Engineer: The target is a bacterial L-rhamnose mutarotase, with this sequence: MNRRFGQIIRLKPEGADAYIRYHSAVWKDVLDTIKQCHITNYSIYHKDNILFAYFEYAGNDFEGDMDKMAADPETQKWWAVVKPLMEPIETRNANEFWADMEEIFHLD

The starting design is a 74-residue minibinder: NSSEALMKMLEMMMKFIKEMMKSGGPIEDAEAMLAAFQKIDVSNFSPEQKVLFYKIESFLDFYINEQKRKEKKQ

Predicted starting complex, target first:
């Protein structure tokens, strides 16, 4: 059974339009890396400069796959473009950029 | 035909920016291109044209941010 993740972050008002435009054309190498790290059903939703992301993880070593993603040079370049457009929420856990959300309901 | 001409122009610009990213062209050229892109009205672009246009924009944004961080004007 795939692990499910819900995450939340804010967009800076001056960065919101660019963030949305850029996510209509995510770089192919970034998409390939996401798939190679066993991330599936990845969606990002936007309302009122709040982003909600949902994804599933289908691999066997989540921490190892996240380390591979973070080490990928093209992903790092992509993050250098998009992270400045975002504003982490104040109640996030230590060392988080996106804040993990508690799953309070699930139906198969 | 004018739709085909626009698509070819965007493809040429993508090649240009990719080459600039490899060769380390002047930041001022990338800044001028990004400023020009931000003035273009894309409301009549096809979905395929918009995707290519925004991909070019994000590459330019990356290049400008990278060059500012490196401070290679010396």
């Amino acid at each position: 059974m795939n692990r499910r993740f819900g995450q939340i972050i804010r967009l800076k008002p001056e960065g919101a339009d660019a963030y949305i435009r850029y996510h209509s054309a995510v770089w192919k190498d970034v998409l390939d890396t996401i798939k190679q790290c066993h991330i599936t059903n990845y969606s990002i939703y936007h309302k009122d400069n709040i982003l909600f992301a949902y994804f599933e993880y289908a691999g066997n070593d989540f921490e190892g796959d996240m380390d591979k993603m973070a080490a990928d040079p093209e992903t790092q370049k992509w993050w250098a473009v998009v992270k400045p457009l975002m504003e982490p929420i104040e109640t996030r856990n230590a060392n988080e950029f996106w804040a993990d959300m508690e799953e309070i309901f699930h139906l198969d | 035909n004018s739709s085909e001409a626009l698509m070819k122009m965007l493809e040429m610009m993508m090649k240009f920016i990719k080459e600039m990213m490899k060769s380390g062209g002047p930041i001022e050229d990338a800044e001028a291109m990004l400023a020009a892109f931000q003035k273009i009205d894309v409301s009549n672009f096809s979905p395929e044209q918009k995707v290519l246009f925004y991909k070019i924009e994000s590459f330019l944004d990356f290049y400008i941010n990278e060059q500012k961080r490196k401070e290679k004007k010396q």

How does it sit?

Analyst: Every structure and binding outcome here is computed, not measured. The binder lays helix 3 across the target's Arg21, Tyr22, Ala25 and Trp27, and reaches its Lys77, Ala80 and Val81.

Engineer: The first trial is Y54F, where the binder's Tyr54 packs against the target's Arg21. I claim it binds better than the starting design, our incumbent. Do you agree?

Analyst: I disagree; predicted binding is about equal, so Tyr54 stays. Phenylalanine keeps the Arg21 contact, suggesting the hydroxyl adds little.

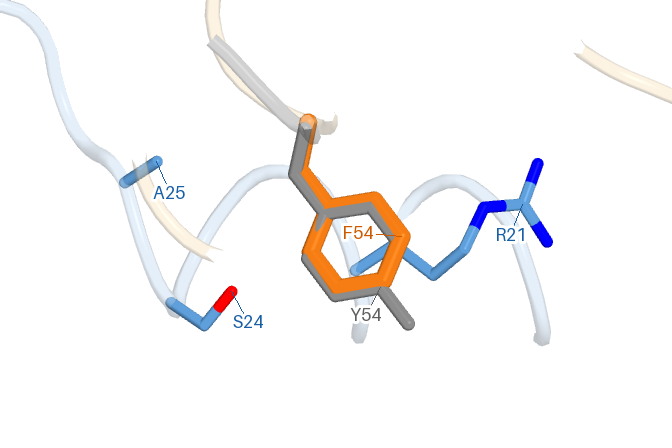
Y54F beside the target's Arg21, Ser24 and Ala25, with the old side chain gray, the new one orange and target residues blue. Each close-up shows one of several predicted models, with close polar atoms joined by dashes; some don't hold up in repeat predictions, and the text doesn't count them.

Engineer: The binder's Phe62 touches the target's Trp27, Lys77, Ala80 and Val81. Is F62L tolerated without loss of affinity?

Analyst: No, predicted affinity falls, and the placement becomes uncertain. Leucine probably covers this patch less well than a flat ring.

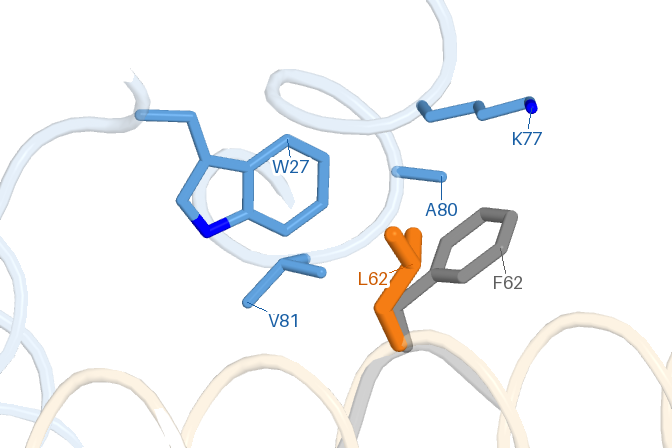
F62L laid onto the earlier design's pose, with the target's Trp27, Lys77, Ala80 and Val81.

Engineer: Back at the binder's Tyr54, against the target's Arg21, does Y54L bind more tightly than the incumbent?

Analyst: No, modelled binding is weaker, with no reliable pose. Since phenylalanine serves and leucine falls short, an aromatic face against the arginine seems to matter.

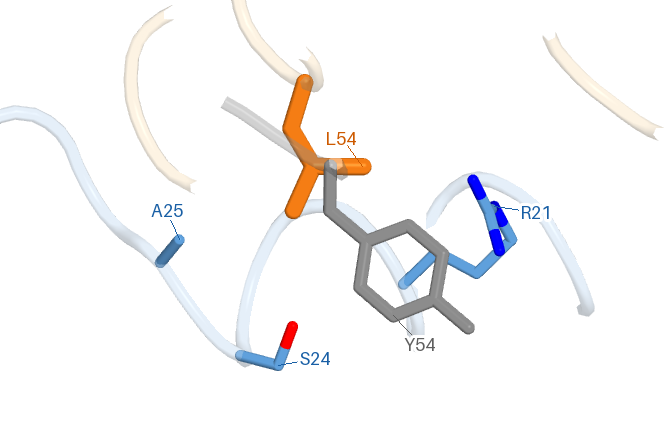
Y54L near the target's Arg21, Ser24 and Ala25.

Engineer: F62Y adds a hydroxyl to the binder ring lying on the target's Trp27, Lys77, Ala80 and Val81. Gain, loss or no change?

Analyst: A predicted gain, making this the incumbent. Tyrosine keeps those contacts, and the binder's Ser58 now packs against the target's Trp27 besides hydrogen-bonding to it. The helix may seat better, though the hydroxyl has no evident partner.

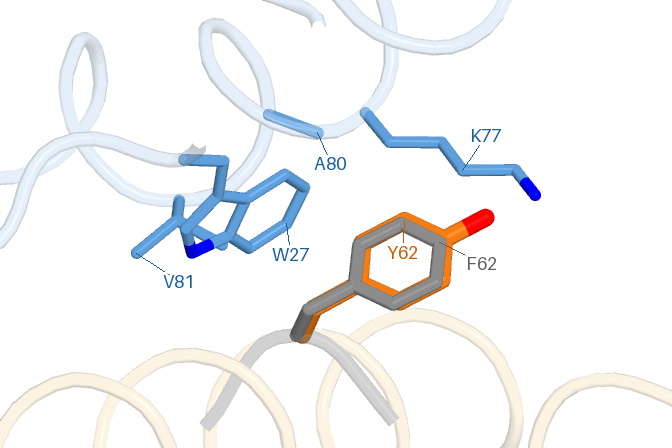
F62Y with the target's Trp27, Lys77, Ala80 and Val81.

Engineer: The binder's Phe59 rests on the target's Trp27. My claim is that F59E beats the incumbent.

Analyst: I disagree; it is predicted to bind far worse, and has no dependable pose. A carboxylate is probably a poor replacement for a ring against tryptophan.

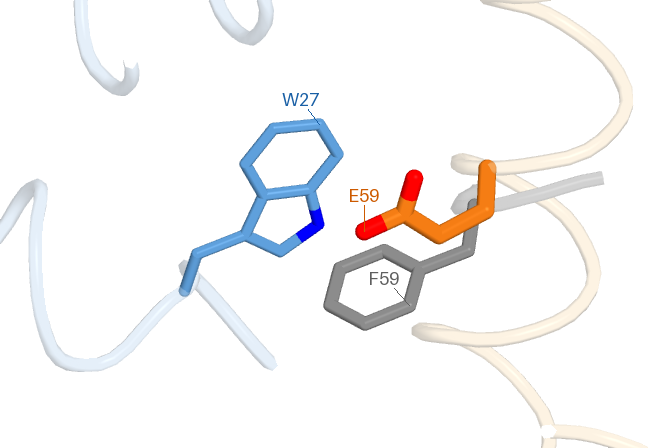
F59E beside the target's Trp27.

Engineer: The binder's Tyr54 touches the target's Arg21, while its Glu57 forms a salt bridge with that arginine and touches the target's Tyr22. Are Y54D and E57L tolerated together?

Analyst: No, predicted affinity drops sharply and the pose is unresolved. Losing the ring, the salt bridge or both could be responsible; this trial cannot separate them.

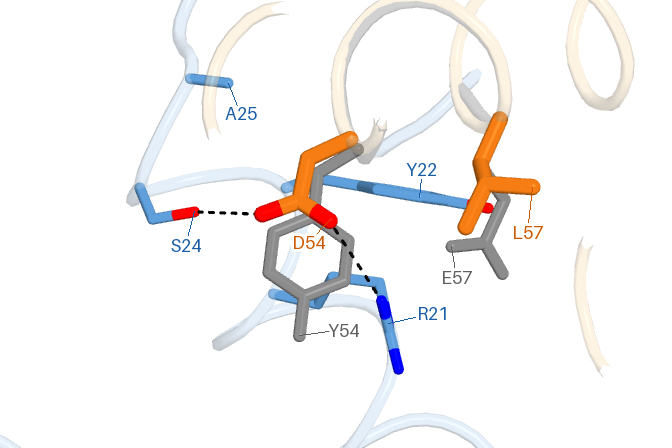
Y54D and E57L with the target's Arg21, Tyr22, Ser24 and Ala25.

Engineer: The binder's Ser58 touches the target's Tyr22 and Trp27, hydrogen-bonding to the latter. Does S58F bind more tightly?

Analyst: No, computed binding is much weaker, without a convincing pose. Phenylalanine cannot make that hydrogen bond and may be too bulky here.

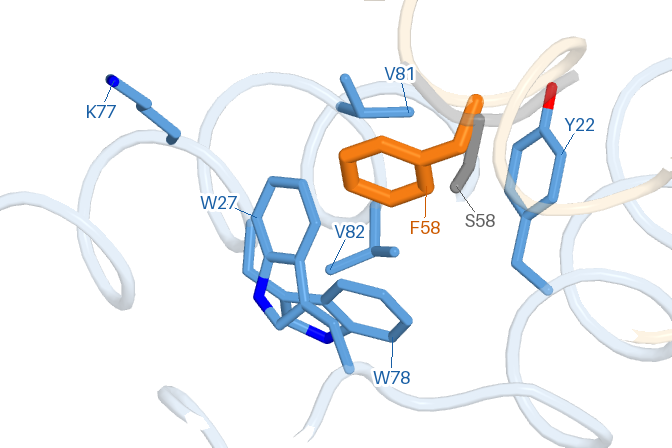
S58F among the target's Tyr22, Trp27, Trp78 and Val81.

Engineer: Next, V51S comes with S58I. The binder's Val51 touches the target's Ala25, and Ser58 still meets the target's Tyr22 and Trp27. Gain, loss or no change?

Analyst: A predicted gain, and both enter the incumbent. The pose shifts: Ser51 touches the target's Ala25 and Trp27, while Ile58 nestles among its Tyr22, Trp27, Trp78 and Val81. The binder's Tyr54 adds contacts with Tyr22 and Ala25, its Lys55 moves from Ala25 to Trp27, and its Asp61 lets go of Tyr22, hydrogen bond included.

Isoleucine plausibly fills a hydrophobic pocket that phenylalanine overcrowds, so serine's hydrogen bond looks dispensable. Still, neither substitution can take the credit alone.

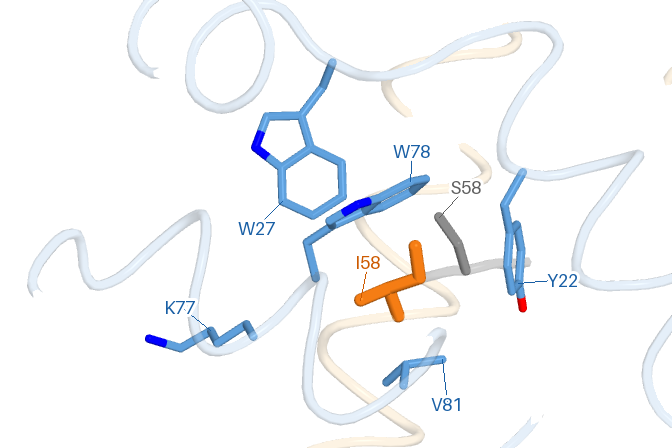
S58I among the target's Tyr22, Trp27, Trp78 and Val81.

Engineer: The binder's Phe59 now touches the target's Trp27 and Lys77. I claim F59A is the better binder.

Analyst: I disagree; the prediction is far worse, with no settled pose. Alanine adds no charge, so losing the ring's packing seems costly in itself.

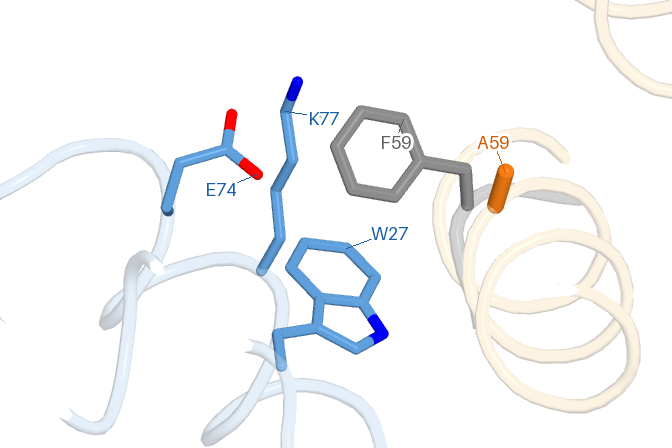
F59A with the target's Trp27, Glu74 and Lys77.

Engineer: The binder's Tyr54 lies on the target's Arg21, Tyr22 and Ala25, and its Ile58 fills the neighboring pocket. Is Y54W with I58F tolerated?

Analyst: No, much of the predicted affinity is lost, and no trustworthy pose emerges. Crowding at 58 would fit the S58F result, but tryptophan's own effect is unknown.

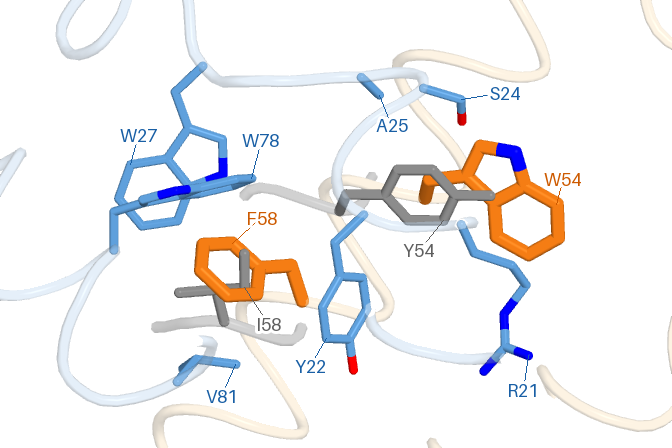
Y54W and I58F with the target's Arg21, Tyr22, Ala25, Trp27, Trp78 and Val81.

Engineer: On helix 1, the binder's Met21 only grazes the target's Lys77. Does M21F tighten binding?

Analyst: No, modelled binding is far weaker and the placement uncertain. So light a contact hardly explains that; perhaps the rigid ring disturbs packing between the binder's own helices.

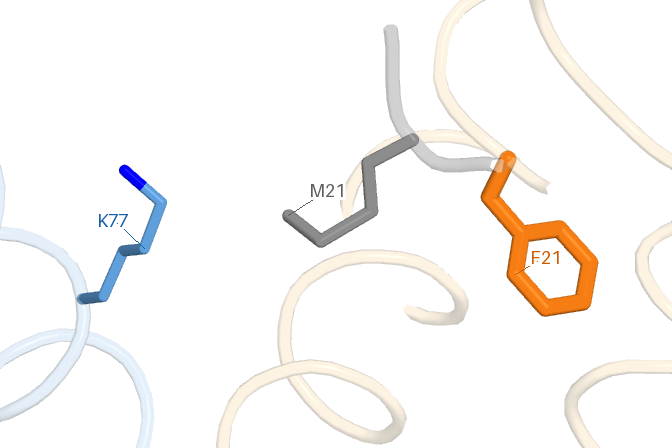
M21F laid onto the earlier design's pose, near the target's Lys77.

Engineer: The binder's Val42 sits in a loop, with no lasting target contact. Gain, loss or no change from V42E?

Analyst: A predicted gain, so Glu42 joins the incumbent. It forms a salt bridge with the target's Arg21, probably adding attraction at the edge of the interface without disturbing the center.

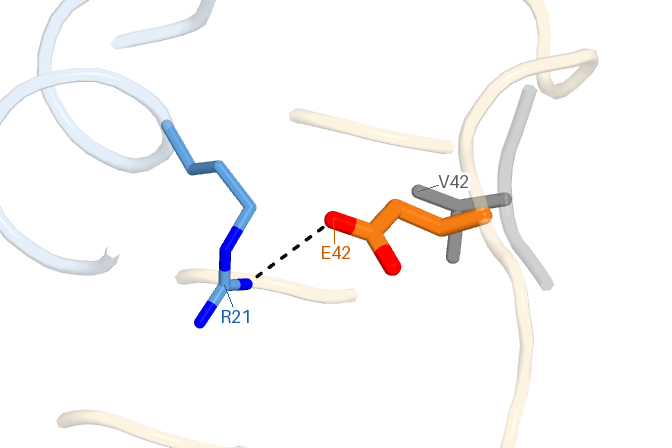
V42E beside the target's Arg21.

Engineer: The binder's Asp61 now lies against the target's Val81. I claim D61I improves on the incumbent.

Analyst: I agree, it is predicted to bind better and is carried forward. Isoleucine touches the same valine, likely suiting that nonpolar surface better than a carboxylate, which is costly to shield from water.

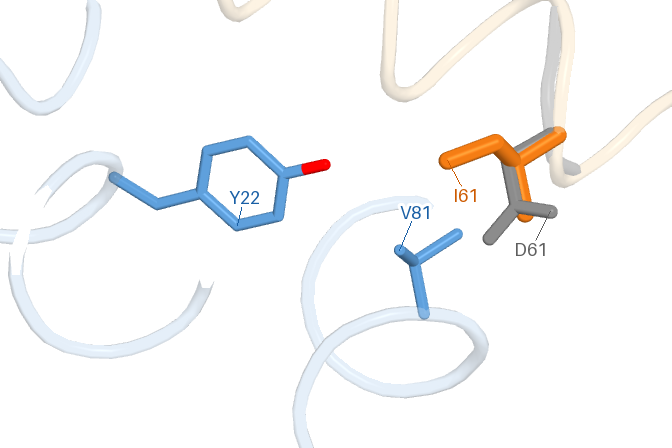
D61I with the target's Tyr22 and Val81.

Engineer: The binder's Lys55 touches the target's Trp27 and forms salt bridges with its Asp29 and Glu74. The binder's Tyr62 now rests on the target's Lys77 and Ala80. Is K55N with Y62H tolerated?

Analyst: No, predicted affinity falls steeply, leaving no reliable pose. Asparagine gives up the positive charge and histidine offers a smaller, more polar ring; either could be the cause.

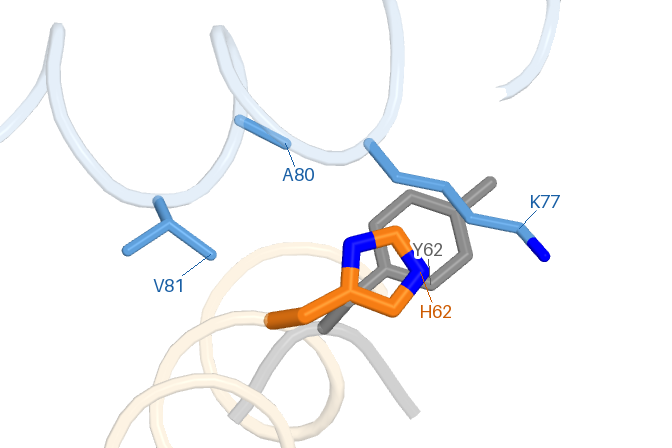
Y62H with the target's Lys77, Ala80 and Val81.

Engineer: Returning to the binder's Phe59, against the target's Trp27 and Lys77, does F59D bind more tightly?

Analyst: No, computed binding is weaker. Aspartate touches Lys77 and forms a salt bridge with it, but loses Trp27, and the binder's Lys55 ends up near the like-charged Lys77. The bridge may soften the loss, yet every replacement tried here suggests the ring is worth more.

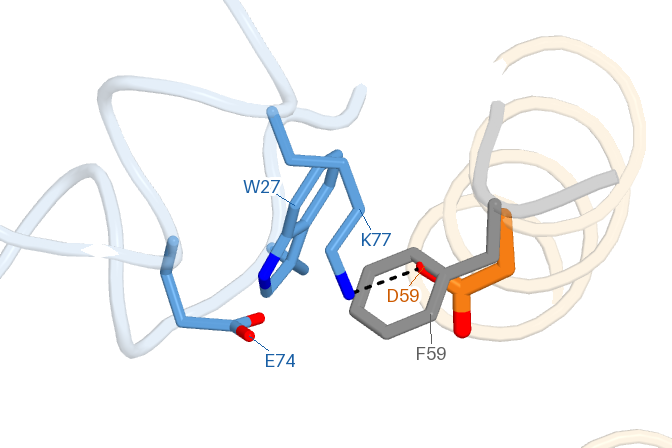
F59D with the target's Trp27, Glu74 and Lys77.

Engineer: The binder's Asn65, on helix 3, has no consistent target contact. Gain, loss or no change from N65I?

Analyst: Essentially no predicted change, so Asn65 stays. Isoleucine just brushes the target's Ala80, probably burying too little surface to matter.

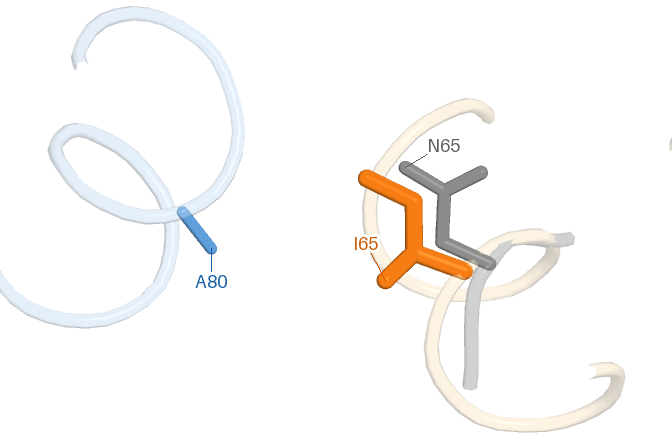
N65I near the target's Ala80.

Engineer: Which design is best overall?

Analyst: The one carrying V42E, V51S, S58I, D61I and F62Y. It has a confidently modelled interface and is predicted to bind far better than the start. Its sequence is: NSSEALMKMLEMMMKFIKEMMKSGGPIEDAEAMLAAFQKIDESNFSPEQKSLFYKIEIFLIYYINEQKRKEKKQ

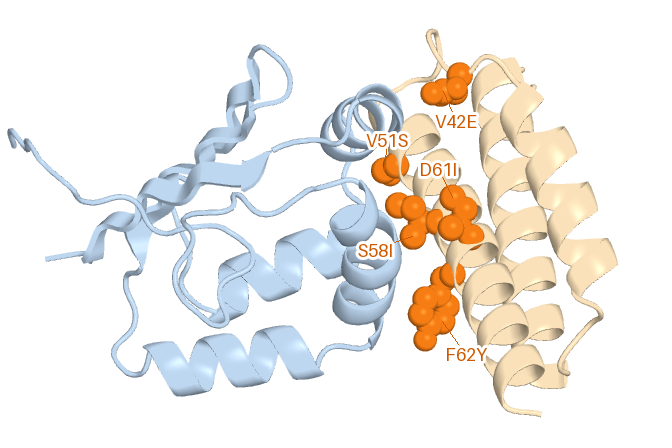
The whole final complex, with the target pale blue, the binder pale orange and side chains that differ from the start as orange spheres.

Engineer: What does this target want from a binder?

Analyst: The predictions favor a hydrophobic and aromatic face on helix 3. At its center, the binder's Ile58 fits among the target's Tyr22, Trp27, Trp78 and Val81, with Ile61 also covering Val81. Rings flank it: tyrosine or phenylalanine at binder position 54 against the target's Arg21, phenylalanine at 59 against its Trp27 and Lys77, and preferably tyrosine at 62 against its Lys77 and Ala80.

Polar contacts line the rim. The binder's Glu42 pairs with the target's Arg21, its Lys55 pairs with Asp29 and Glu74, and its Glu57 now hydrogen-bonds to Tyr22. Only Glu42 is tested alone among these, and the binder's Ser51 likewise has no separate test.

The predictions disfavor leucine at binder positions 54 or 62, phenylalanine at 21 or 58, and alanine or an acid at 59, even when that acid gains a salt bridge.